Engineer: The binder covers a surface of nonpolar and aromatic strand residues, bordered by positively charged loops and a helix, on a surface-adhesin E family protein from Parasutterella sp.

The target sequence is: MNPAIRGFNARQNATPAGSNVPMPIFIPPIIAGHNTIQVTNDMYLIKTGMRKQGDKLQFWTLQNHSYTPDSKSAKVQFSVDCLARIYSPIALVTYPELDGKGKQIKSTTFDPKFRPIREKSAMDRLHELLCPKPKN

The starting nanobody is: QVQLQESGGGLVQAGGSLRLSCAASGYGIVIEDEGWYRQAPGKEREFVAAIIFDDKLKYADSVKGRFTISRDNAKNTVYLQMNSLKPEDTAVYYCAAGGFFRTGFPYWGQGTQVTVSS

Predicted starting complex, target first:
């Protein structure tokens, strides 16, 4: 599906049994005009790389925001429970230019810590786009 | 755009208390980190307190034990409870918000004046 995963990790990151070396995270590419939806002026949903795991929906966003002094944008992966209306960031990948352009600078993963989705927030808008609406 | 509105500033006697509120509205990035800064006349803006995405709290040494930051995510509001106020706490207080990690805050309020007398 995403060629970055195949090229990024399969052979070079394989480790012997018992190693604590982390596996690399899967980072979907930006395919301009094809796999993003603008959600706010500063944030896009990346339509590829979505996964459902139990009650959680995992998805990536592109955020045009300097998460570190040497970056101008980042991809941020979130996990959302649609019914409970809670979310957690689970990964951050920084890029030197807007729109996820340039060579990736750094990636970080987080243990999930779920918090409520704030009304009228960017995450609320993502929830509205991604989560099924209740039927009448 | 994210807009931040501070309230709760005013004039208070030394030893008194104030609670500042910062209400956020609008859309931007997913906001995880929120904080308070202050600026006294003729001085540079200085950090006061922050709450970051894993609910870890940070305080400037000058306010530890006297100030408490908290957040109500359902109301999209951050509070700064200021107790045992001193004349040195006199400043314009600014709310700030951004993404996670302490990389800087792209969103700022206009500020609310806090004046601590005698």
């Amino acid at each position: 599906m995403n060629p970055a995963i195949r090229g990024f990790n399969a052979r070079q990151n394989a480790t012997p049994a018992g190693s604590n070396v982390p596996m690399p995270i899967f980072i979907p590419p930006i395919i301009a005009g094809h796999n993003t939806i603008q959600v706010t002026n500063d944030m896009y949903l990346i339509k590829t790389g979505m996964r459902k795991q139990g009650d959680k929906l995992q998805f990536w966003t592109l955020q045009n925001h300097s998460y570190t002094p040497d970056s101008k944008s980042a991809k941020v992966q979130f996990s959302v429970d649609c019914l409970a209306r809670i979310y957690s960031p689970i990964a951050l990948v920084t890029y030197p230019e807007l729109d996820g352009k340039g060579k990736q600078i750094k990636s970080t993963t987080f243990d999930p810590k779920f918090r409520p989705i704030r009304e009228k927030s960017a995450m609320d808008r993502l929830h509205e786009l991604l989560c099924p609406k209740p039927k009448n | 755009q994210v807009q931040l509105q501070e309230s709760g500033g005013g004039l208070v006697q030394a030893g008194g208390s104030l609670r500042l509120s910062c209400a956020a509205s609008g859309y931007g990035i997913v906001i995880e980190d929120e904080g308070w800064y202050r600026q006294a006349p003729g001085k540079e803006r200085e950090f006061v307190a922050a709450i970051i995405f894993d609910d870890k709290l940070k305080y400037a040494d000058s306010v530890k034990g006297r100030f408490t930051i908290s957040r109500d995510n359902a109301k999209n509001t951050v509070y700064l409870q200021m107790n045992s106020l001193k004349p040195e706490d006199t400043a314009v207080y600014y709310c700030a918000a951004g993404g996670f990690f302490r990389t800087g805050f792209p969103y700022w309020g206009q500020g609310t004046q806090v004046t601590v007398s005698s």

Numbering runs sequentially along each chain, without an antibody scheme. How do they meet?

Analyst: The structures and binding effects here are all computed, not measured. CDR1 runs past target T40, Q63 and Y87, CDR2 meets target K113 and R115, and CDR3 covers target L92 and F110.

Engineer: What does G28L/I29W do in CDR1?

Analyst: Predicted affinity falls sharply. Binder G28 hydrogen-bonds through its backbone to target T40, and I29 rests against target Q63 and H65. The mutant has no reliable placement; either larger side chain might crowd this stretch.

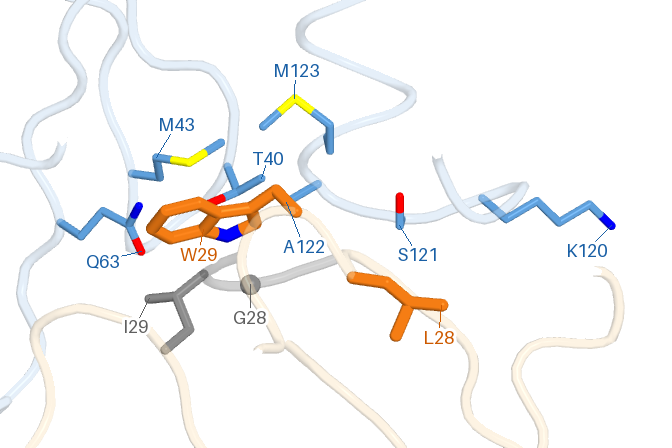
G28L/I29W near target T40, M43 and Q63, with old side chains gray, new ones orange and target residues blue. Throughout, dashed lines are the polar contacts of just the one model drawn; the description keeps to bonds found in a majority of the models.

Engineer: And I29S/P106N?

Analyst: It is predicted to bind far worse, with its position left uncertain. Binder I29 and CDR3's P106 both lean on target H65, and polar replacements plausibly lose that nonpolar cover.

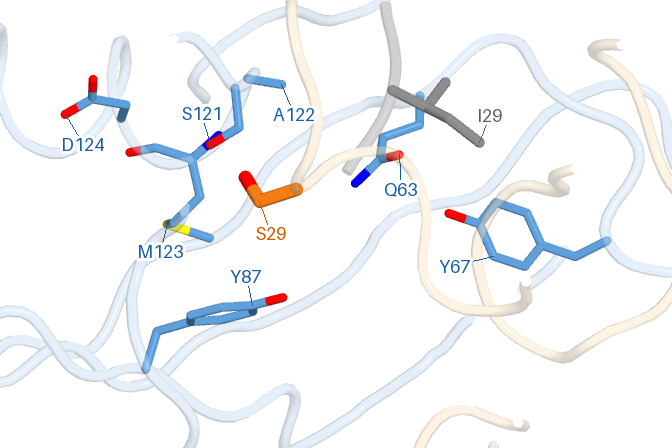
I29S near target Q63, Y67 and Y87.

Engineer: What about F100R/F101Y in CDR3?

Analyst: The predicted effect is strongly negative. Binder F100 lies against target V76, P89, L92 and F110, and F101 also touches F110. No dependable complex emerges. Burying arginine's charge there could be costly, though the tyrosine may contribute.

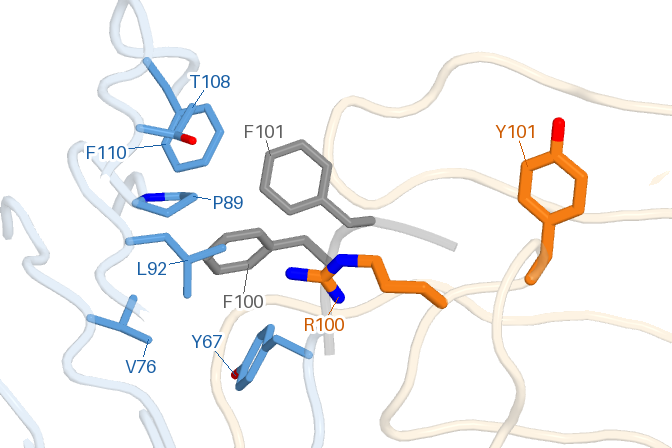
F100R/F101Y beside target V76, P89, L92 and F110.

Engineer: How does V30S/I31Q fare in CDR1?

Analyst: It is predicted to be very harmful, and its geometry is unresolved. Binder V30 nestles among target F78, Y87 and M123, whereas I31 only grazes the target. Serine's poor match to that hydrophobic patch is the likelier cause.

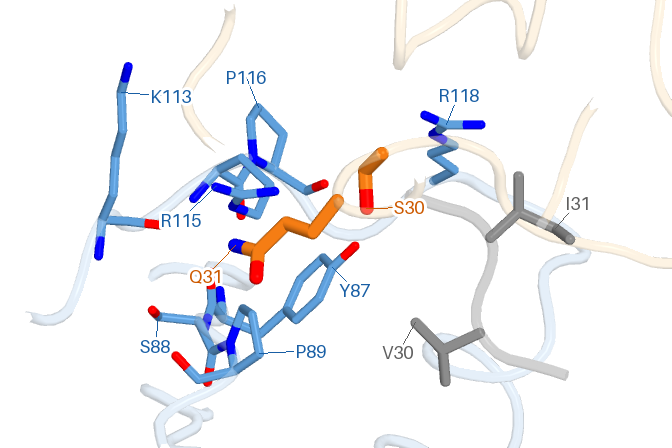
V30S/I31Q near target Y87, R115 and R118.

Engineer: And I29R/D54W, spanning CDR1 and CDR2?

Analyst: Predicted affinity falls steeply, without a trustworthy pose. Binder I29's packing on target Q63 and H65 is at stake, as is D54's contact with target K113. Added bulk or altered charge could disturb either.

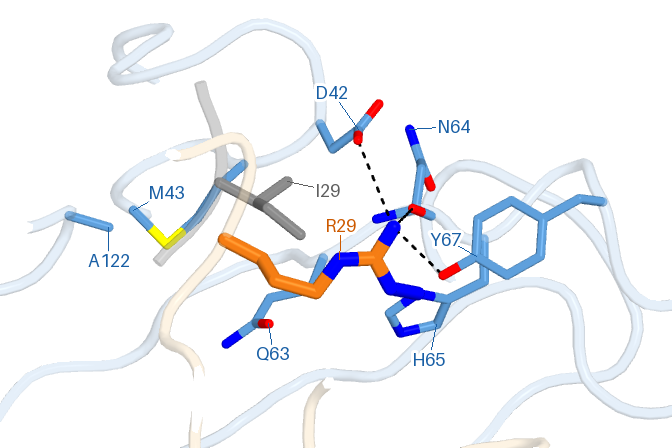
I29R near target D42, Q63 and H65.

Engineer: What happens with F101L/R102S in CDR3?

Analyst: This mutant is predicted to bind better and becomes the working design. Binder L101 keeps target F110 and adds R11, A14 and L92. Binder R102 has no lasting contact, but S102 touches target Y67 and forms a backbone-to-backbone hydrogen bond with target A10. Binder Y37, F47 and K58 also gain target I5, F8 and N13, respectively. Together, the smaller side chains may let the target's N-terminal segment settle against the nanobody.

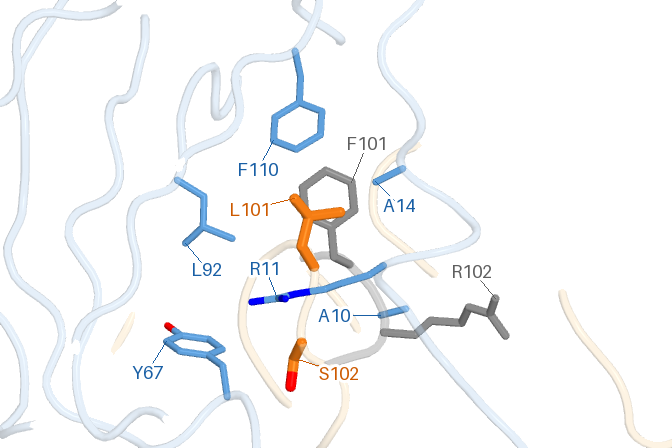
F101L/R102S with target A10, R11, A14, Y67, L92 and F110.

Engineer: From there, G28A/L101V?

Analyst: It is predicted to bind much worse, with no credible arrangement. Valine may not match binder L101's reach, while alanine could strain the backbone that bonds to target T40.

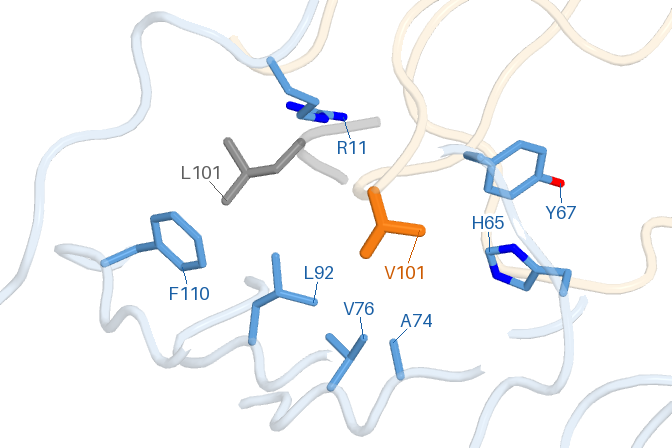
L101V near target R11, L92 and F110.

Engineer: And D54Y/L101G?

Analyst: The pair is predicted to be harmless but no gain, so the working design stays. Binder D54 now only skims target K113 and R115; Y54 packs against K113 and hydrogen-bonds to target D111's backbone. Binder G101 gives up leucine's packing, and F53 loses contacts with target K113 and R115. Gains may offset losses. Tolerating glycine here also casts suspicion on G28A in the previous mutant.

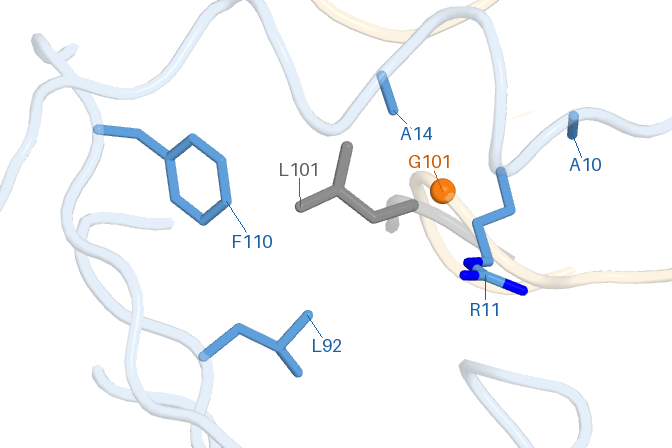
L101G near target R11, A14, L92 and F110.

Engineer: What about E34D/Y107H?

Analyst: Predicted affinity falls a long way, and the placement is unclear. CDR1's E34 forms a salt bridge with target R118, and CDR3's Y107 hydrogen-bonds to target D42. Both replacements are shorter and may fail to reach.

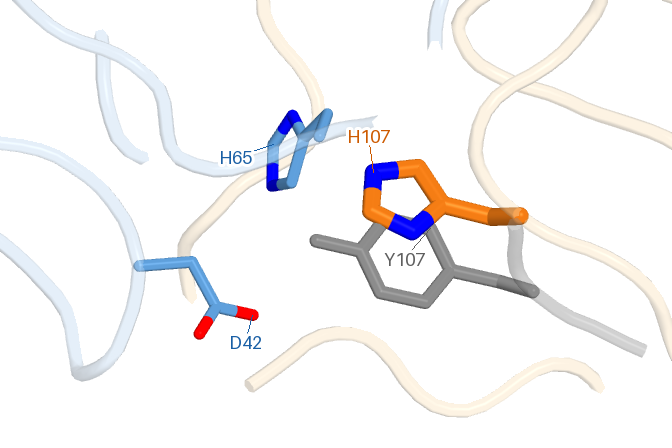
Y107H near target D42 and H65.

Engineer: How about I29T/F53T?

Analyst: The predicted effect is negative. Binder I29 now touches target D42, Q63 and Y67; T29 trades Y67 for H65, with a hydrogen bond. Binder F53 packs against target P89, K113 and R115, but T53 hardly reaches the target. Binder E32 also loses packing on target Y87 and P89. The new contacts apparently don't compensate.

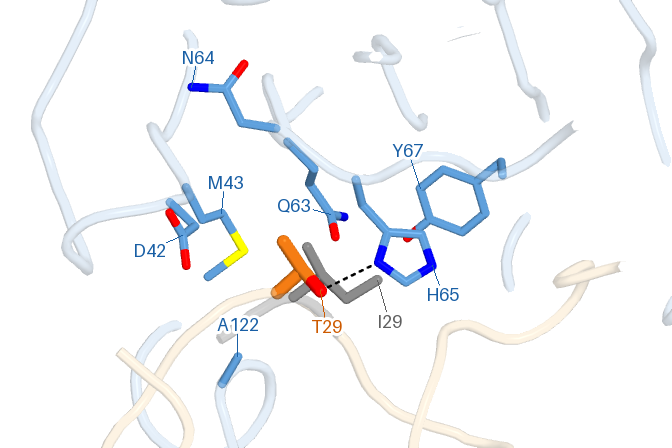
I29T beside target D42, Q63 and H65.

Engineer: And I29E/L101G?

Analyst: It is predicted to bind worse. Binder E29 replaces packing with hydrogen bonds to target H65 and Y67, G101 makes only glancing contact, and the binder shifts, losing Y27's packing on target T40. Since L101G is tolerated alongside D54Y, either glutamate suits this site poorly or that tyrosine masks glycine's cost.

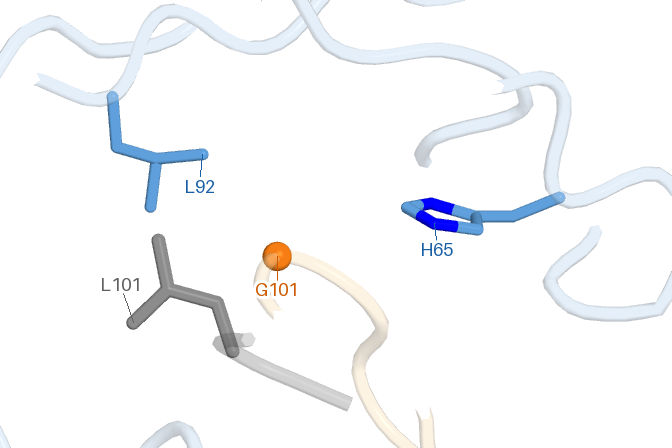
L101G near target H65 and L92.

Engineer: What does F53L/K58Y do in CDR2?

Analyst: The predicted effect is strongly negative. Binder L53 only brushes target R115. Binder K58 lies against target F8 and hydrogen-bonds to N13, while Y58 holds neither, and Y37 loses target I5. A looser hold on the N-terminal segment may contribute.

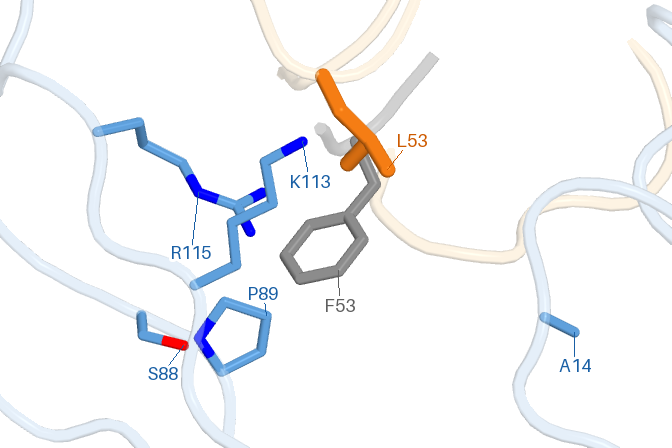
F53L near target P89, K113 and R115.

Engineer: And I29K/K58Y?

Analyst: It is predicted to bind far worse, with no settled pose. K58Y again removes the binder's partner for target N13, while I29K puts a charge at a packing site. Either could be responsible.

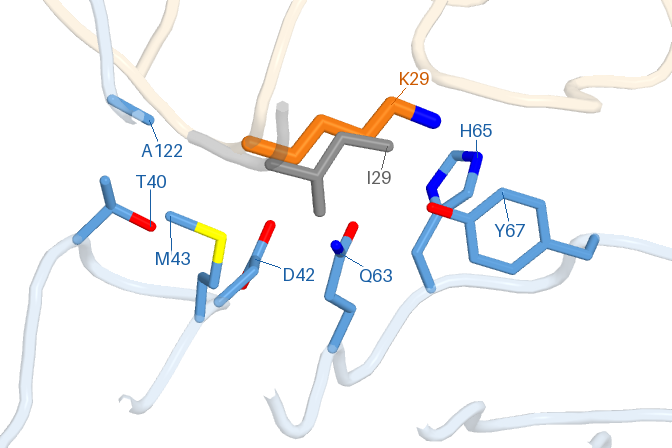
I29K near target D42, Q63 and Y67.

Engineer: What about Y27R/G28M in CDR1?

Analyst: Predicted affinity falls sharply, and the complex is poorly defined. Binder Y27 rests on target T40, K120, S121 and R125, where arginine would face like charges. Every mutant replacing binder G28 fares badly, suggesting little room, although none changes it alone.

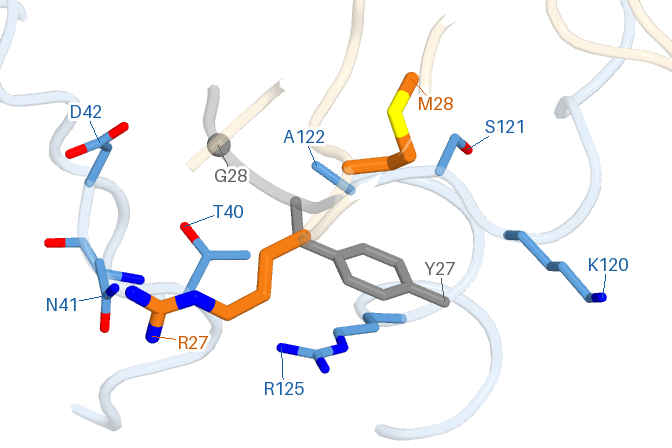
Y27R/G28M near target T40, K120, S121 and R125.

Engineer: And V30L/I31L?

Analyst: The pair is predicted to be very harmful, leaving no convincing placement. Binder V30 sits among target M43, F78, Y87 and M123, while I31 remains peripheral. Both swaps preserve hydrophobicity, so shape probably matters: leucine may overfill valine's pocket.

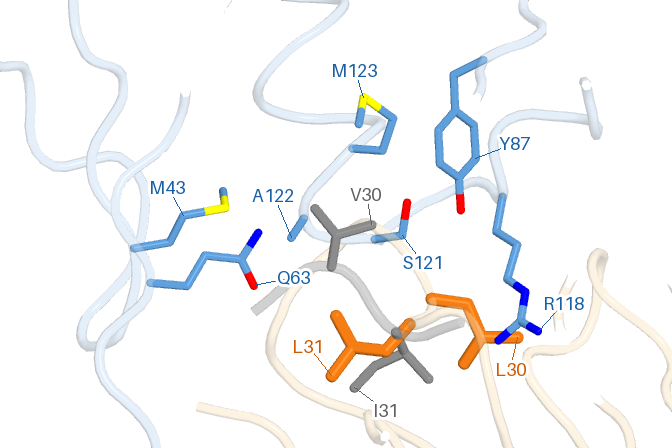
V30L/I31L near target M43, Y87 and M123.

Engineer: How does I29L/D54Y fare?

Analyst: Predicted affinity rises, making this the working design. Binder L29 keeps target D42 and Q63 and exchanges Y67 for H65. Binder Y54 again engages target K113 and D111's backbone, though F53's hydrogen bond to target R115 disappears. Tyrosine's contacts, with leucine's nonpolar fit, may explain the gain; neither swap is isolated.

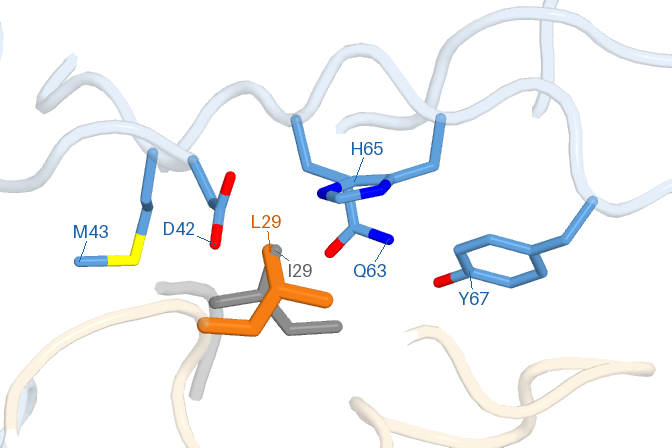
I29L beside target D42, Q63 and H65.

Engineer: And D33S/F53N?

Analyst: It is predicted to bind better and is carried forward. CDR1's position 33 has no persistent target contact before or after. Binder N53 gives up phenylalanine's packing on target P89, F110 and K113 but restores the backbone hydrogen bond to target R115. Binder Y54 moves from target D111 and K113 onto R115 and P116. These contacts don't clearly explain the gain.

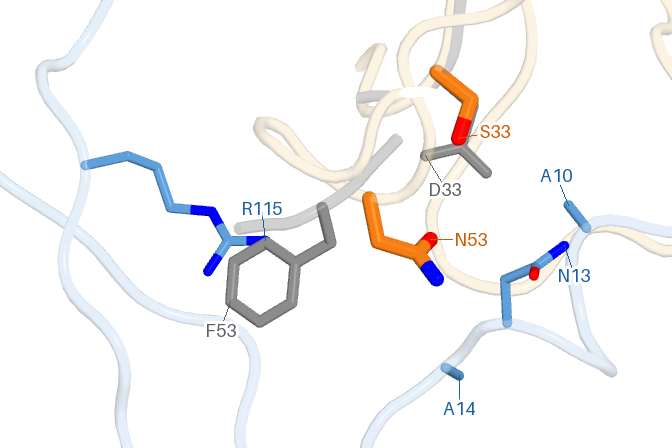
D33S/F53N with target A10, N13, A14 and R115.

Engineer: Which design is best overall?

Analyst: That last mutant, predicted to bind far better than the start. It carries I29L/D33S/F53N/D54Y/F101L/R102S: QVQLQESGGGLVQAGGSLRLSCAASGYGLVIESEGWYRQAPGKEREFVAAIINYDKLKYADSVKGRFTISRDNAKNTVYLQMNSLKPEDTAVYYCAAGGFLSTGFPYWGQGTQVTVSS

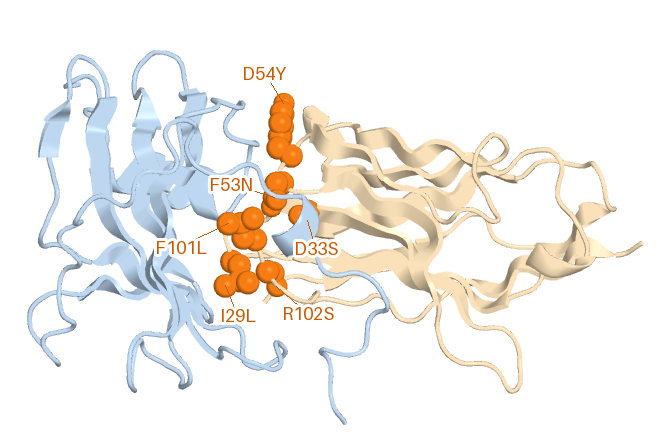
The final complex, with the target pale blue, the binder pale orange and changed side chains as orange spheres.

Engineer: What does this target want from a binder?

Analyst: The predictions favor a closely fitted CDR1: aromatic Y27, glycine at 28, a medium nonpolar residue at 29, and valine at 30 against target M43, F78, Y87 and M123. Binder E32, E34 and D55 supply acids for target R115, R118 and K113. In CDR3, they favor F100 and L101 over the target's hydrophobic patch, serine at 102, and Y107 reaching target D42. In CDR2, they favor N53 and Y54 beside target R115, and K58 against target F8 and N13.

They disfavor enlarging binder 28, charge or large rings at 29, resizing 30, arginine at 27 or 100, shortening 34 and 107, and tyrosine at 58. Because every mutant pairs two swaps, these individual preferences remain inferences.